Researcher: The target is a bacterial AAA domain-containing protein, possibly just one domain of it.

Target sequence: METVNRILQEKITARIAPNKAVLIFGARRVGKTVMMRKIVDNYSGRTMMLNGEDYDTLALLENRSIANYRHLLDGIDLLAIDEAQNMPQIGSILKLIVDEIPGISVLASGSSSFDLLNKTGEPLVGRSTQFLLTLKSASNLNGNLNCSKELEHYAS

Starting minibinder: MPRVRKVPLKAKSLADAARQLARLLRERPEERVLSVEFWSDGRTIILTAERRGNSIDISVRRKR

Predicted complex (target, then binder):
């Protein structure tokens, strides 16, 4: 289990790059938050993390202007947003950040409906790498249910 | 809950306040949580920066 998680973390981390977004999708309780925390813990740059389950915190992103994001992200190398689907227009927000804030990398998690927010206009085309994190059940030898995690990669 | 210190902060916007608070926390490695409280549009807003592992987590809360 821990070795598999490290391999998945390494695959995701390898895609974190300046002016690009890495998106981790999956159902609730697949462990996206834990995965993101582990990735951030191993990231060498300065990271700001926002919890998207906290609607008041998402107000930090509400003013969709370059000046707002330059103020917020000054001195930050990685912006991490957990449960980003809770922010209206998050695809357009991340596009603006990725395009206009020099040197910024973005790591965001969301439910499967997060893809649907990018459907029209594809605001992150050419700007993101997407990973789907799933749980697979495995039969076991002693009647206990074992699960493993699986990562599906979607290049844009 | 880790210890919380309230600091005075003058800022032009919520995003500016968050930036300053994160910078202050980063400059104080012995602190785990810094918080600022300010008045905006008839509401008290509490902005918190918390060191969690290798990140600074920013949260906002509005008082009624």

Modeller: All structures and binding effects here are computed predictions, not experimental measurements.

Researcher: What does V to K at position 60 of the binder do?

Modeller: Computed binding goes down sharply. In the starting design, our reference, V60 on strand 3 rests against target D56, T57 and L60, with a backbone hydrogen bond to T57. The lysine variant has no reliable placement.

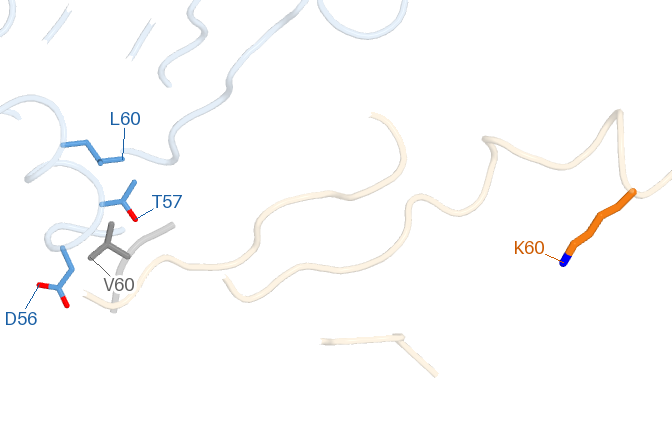
V to K at position 60, overlaid on the earlier pose near target D56, T57 and L60, with the old side chain gray, the new one orange and target residues blue. The close-ups each come from a single predicted structure, whose polar contacts are dashed; the description keeps to bonds found in a majority of the models.

Researcher: And V to R at position 60?

Modeller: It underperforms in silico, again without a dependable pose. Despite the acidic target D56 nearby, this spot probably suits a compact nonpolar group better than a long, charged one.

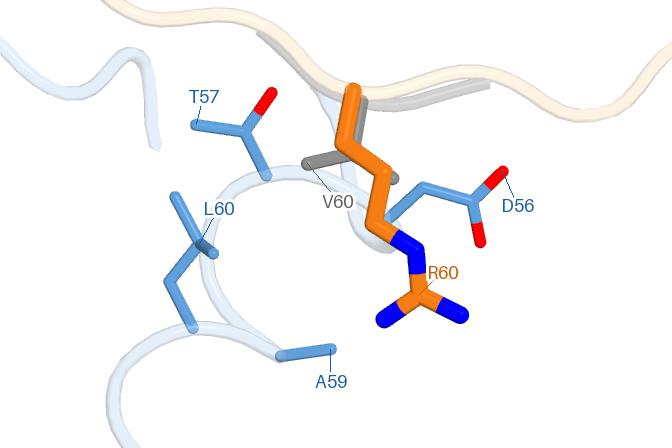
V to R at position 60, with target D56, T57, A59 and L60.

Researcher: What about I to L at position 58?

Modeller: That is expected to enhance affinity greatly, and it becomes the reference. Both side chains, on strand 3, meet target M48, L50 and L60, while the backbone pairs with M49. Unchanged contacts don't explain the gain, though leucine's branching may fit this hydrophobic patch better.

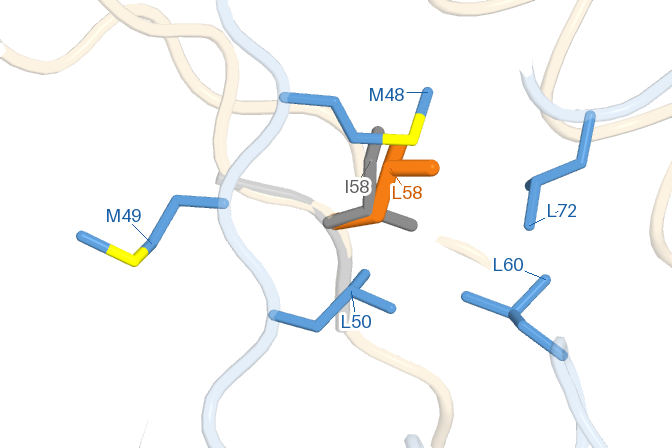
I to L at position 58, with target M48, M49, L50, L60 and L72.

Researcher: How does N to R at position 54 fare?

Modeller: It is predicted to destabilize the complex severely. The binder's loop residue N54 hydrogen-bonds to the backbone of target V40 and Y43 and touches D41. Arginine leaves the docking uncertain, perhaps because it is too long to replace the small amide.

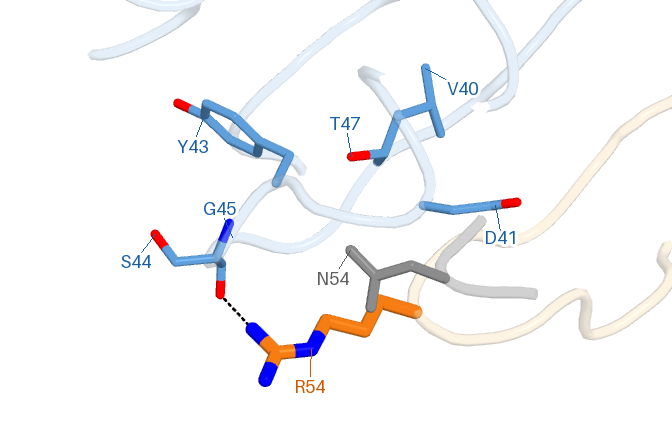
N to R at position 54, with target V40, D41, Y43, S44, G45 and T47.

Researcher: Suppose we combine T to V at position 48 with S to V at position 55?

Modeller: The pair underperforms badly in silico. Binder T48, on strand 2, has no lasting target contact, while S55, on strand 3, hydrogen-bonds to target R37 and touches T47. The variant cannot be placed reliably, and neither substitution can be blamed alone.

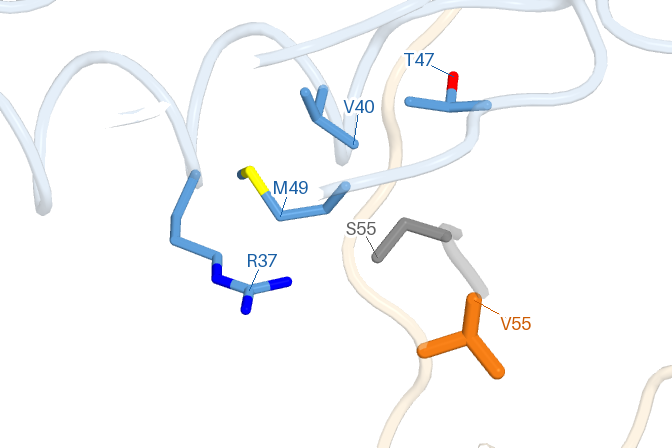
S to V at position 55, overlaid on the earlier pose near target R37, V40, T47 and M49.

Researcher: What happens with L to A at position 14?

Modeller: Computed binding goes down. L14, on the binder's helix 1, covers target A59 and L60, whereas alanine only grazes L60, presumably giving up hydrophobic burial. Elsewhere, binder N54 gains a hydrogen bond to target G45, and binder R62 loses its backbone bond to D56.

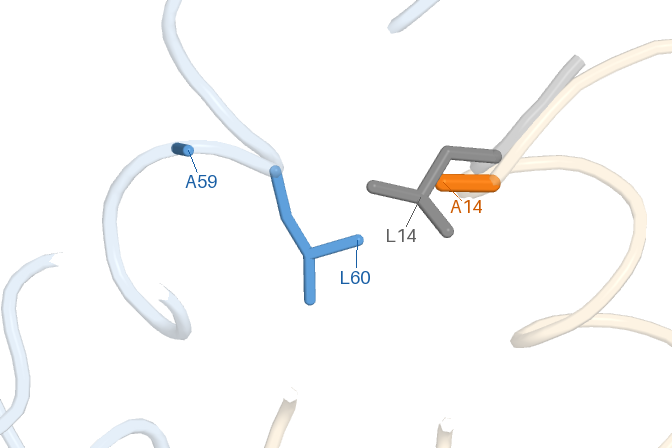
L to A at position 14, with target A59 and L60.

Researcher: And L to V at position 14?

Modeller: This is expected to reduce affinity greatly, and no trustworthy pose emerges. Valine may lack leucine's reach toward target A59 and L60, and it suits helices less well than leucine or alanine.

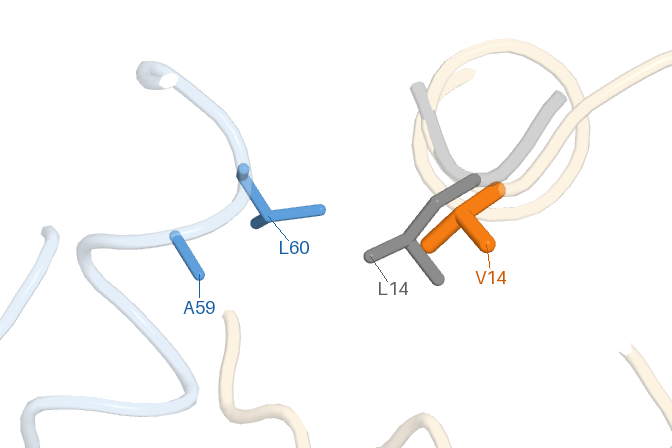
L to V at position 14, with target A59 and L60.

Researcher: What does L to Q at position 58 give?

Modeller: A large drop in computed binding, with the binder's placement unresolved. A polar amide is probably costly to bury against target M48, L50 and L60.

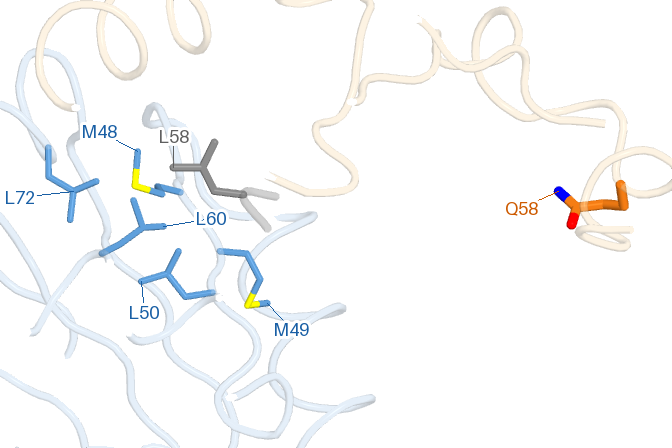
L to Q at position 58, overlaid on the earlier pose near target M48, M49, L50, L60 and L72.

Researcher: How about R to F at position 26?

Modeller: It is predicted to stabilize the complex and is carried forward. Binder R26, on helix 1, sits against target R46, pairing like charges. Phenylalanine keeps the contact without the repulsion, and aromatic rings often associate well with arginine. Binder N54 also trades target V40, D41 and Y43 for hydrogen bonds to the S44 and T47 backbone.

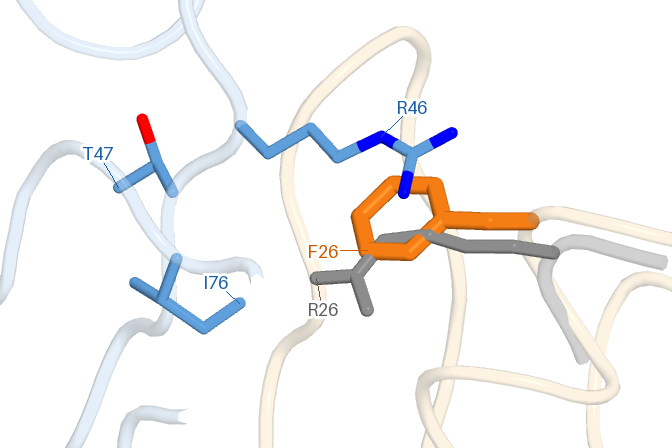
R to F at position 26, with target R46, T47 and I76.

Researcher: What about L to I at position 58 plus V to A at position 60?

Modeller: Together they underperform the reference in silico. Isoleucine keeps leucine's contacts but undoes an earlier gain. Alanine retains target D56 and the backbone bond to T57, yet loses the packing against T57 and L60. Either change could contribute.

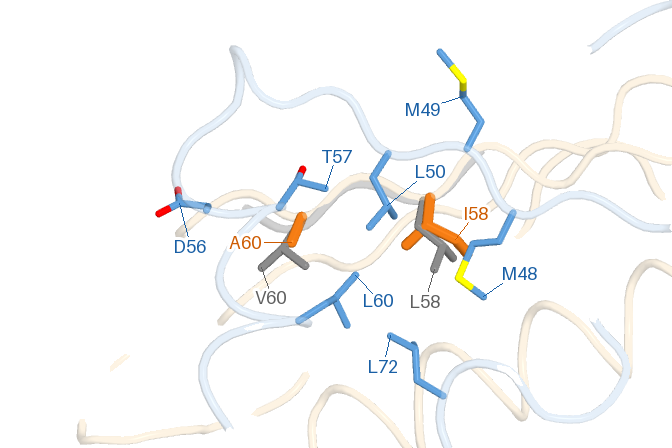
L to I at position 58 and V to A at position 60, with target M48, M49, L50, D56, T57, L60 and L72.

Researcher: And R to I at position 52?

Modeller: Computed binding is essentially unchanged, so arginine stays. Binder R52, on strand 2, lies near target R37, which isoleucine merely brushes. That pairing of like charges apparently costs little.

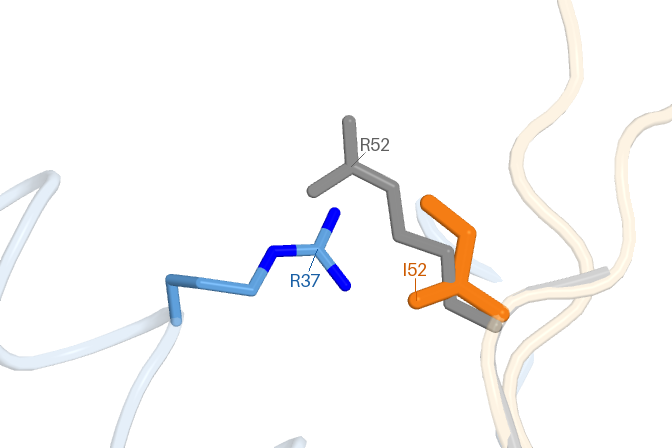
R to I at position 52, with target R37.

Researcher: What comes of N to L at position 54 with I to R at position 56?

Modeller: The combination is predicted to destabilize the complex greatly, with no credible docking. In the reference, N54 bonds to target S44 and T47, and I56 on strand 3 pairs with the T47 and M49 backbone. Losing the amide or adding charge could disturb this pairing, but the effects are inseparable.

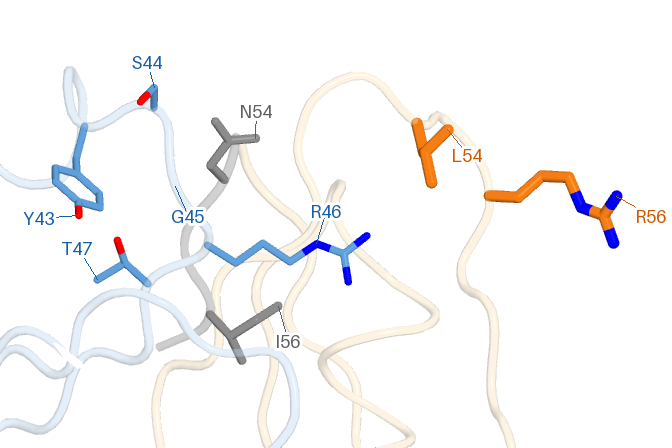
N to L at position 54 and I to R at position 56, overlaid on the earlier pose near target Y43, S44, G45, R46 and T47.

Researcher: How about L to F at position 14 with D to A at position 16?

Modeller: Computed binding falls steeply. On helix 1, phenylalanine keeps target L60 but loses A59, and alanine drops aspartate's faint contact with target H71. Binder N54 adds a hydrogen bond to target Y43. The ring may fit poorly, though it is not tested alone.

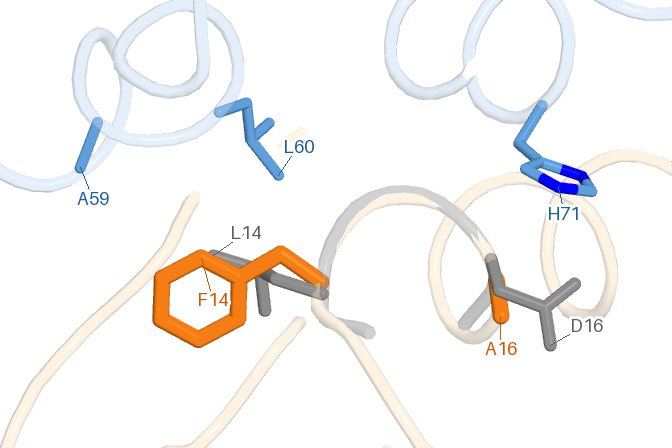
L to F at position 14 and D to A at position 16, with target A59, L60 and H71.

Researcher: What does S to F at position 55 do?

Modeller: It is expected to reduce affinity. Serine now touches only target T47, while phenylalanine also reaches V40, D41 and M49, and binder F26 picks up target I76. However, binder N54 exchanges its bonds to S44 and T47 for D41, and binder D57 loses its salt bridge to target R37. The ring's bulk may displace better interactions.

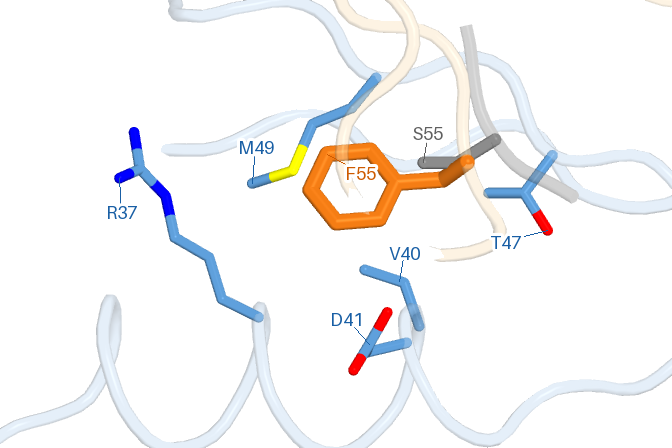
S to F at position 55, with target R37, V40, D41, T47 and M49.

Researcher: And F to E at position 26?

Modeller: That variant underperforms by a wide margin in silico. Glutamate forms a salt bridge with target R46, and binder R19 gains a hydrogen bond to H71, but binder N54 shifts from S44 and T47 back toward V40 and D41. An exposed charge pair may be worth less than the ring's packing.

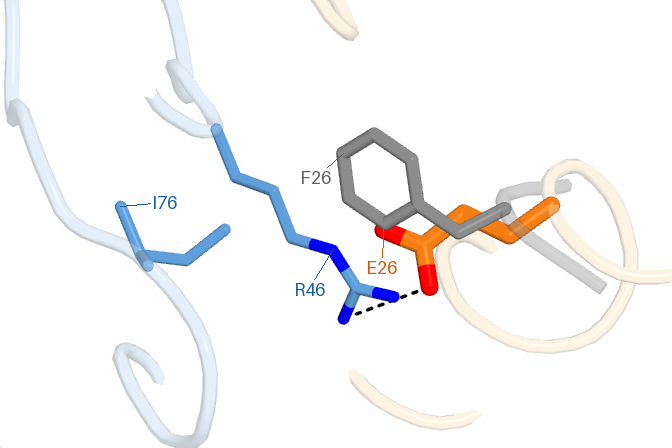
F to E at position 26, with target R46 and I76.

Researcher: What about I to W at position 45 with S to V at position 55?

Modeller: This pair outperforms the reference in silico and replaces it. On strand 2, tryptophan reaches target A59, where isoleucine has no consistent contact. Valine adds target V40 to serine's contact with T47, while binder D57 stops touching M49. Added nonpolar burial may help, but neither substitution earns separate credit, and V55 also appears in an earlier losing pair.

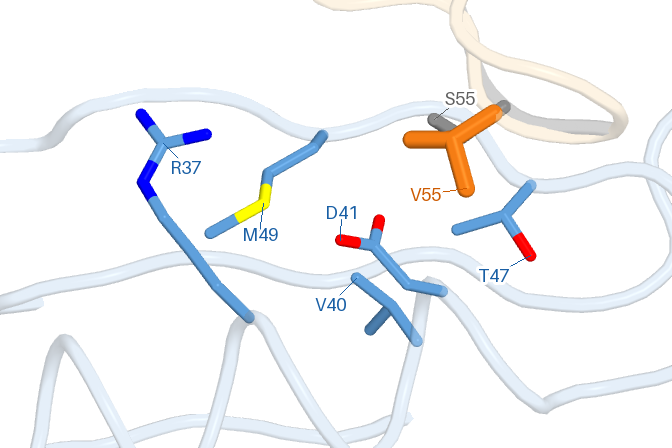
S to V at position 55, with target R37, V40, D41, T47 and M49.

Researcher: Which design is best overall?

Modeller: That last variant, carrying F26, W45, V55 and L58. It far outperforms the start in silico, with a confidently predicted interface.

Final sequence: MPRVRKVPLKAKSLADAARQLARLLFERPEERVLSVEFWSDGRTWILTAERRGNVIDLSVRRKR

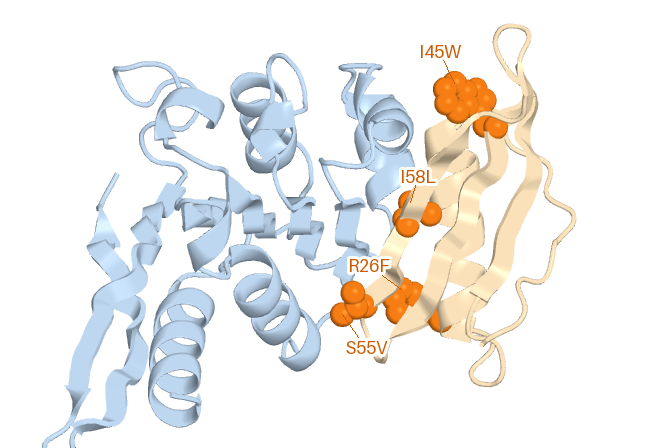
The final complex, with the target pale blue, the binder pale orange and side chains that differ from the start as orange spheres.

Researcher: What does this target want from a binder?

Modeller: The predictions favor a strand whose backbone pairs with target T47 and M49 through binder positions 54, 56 and 58. They prefer leucine at 58 against target M48, L50 and L60, compact valine at 60, and leucine at 14 over target A59 and L60. They also favor asparagine at 54, an aromatic ring at 26 against target R46, and W45 together with V55. Salt bridges complete the modelled interface, joining binder R19 and R23 to target D74, R52 to D41, D57 to R37, and R62 to D56.

They argue against long positive side chains at binder positions 54 and 60, a polar one at 58, smaller ones at 14, a bulky ring at 55 and glutamate at 26. Extra contacts or a new salt bridge do not guarantee better predicted binding.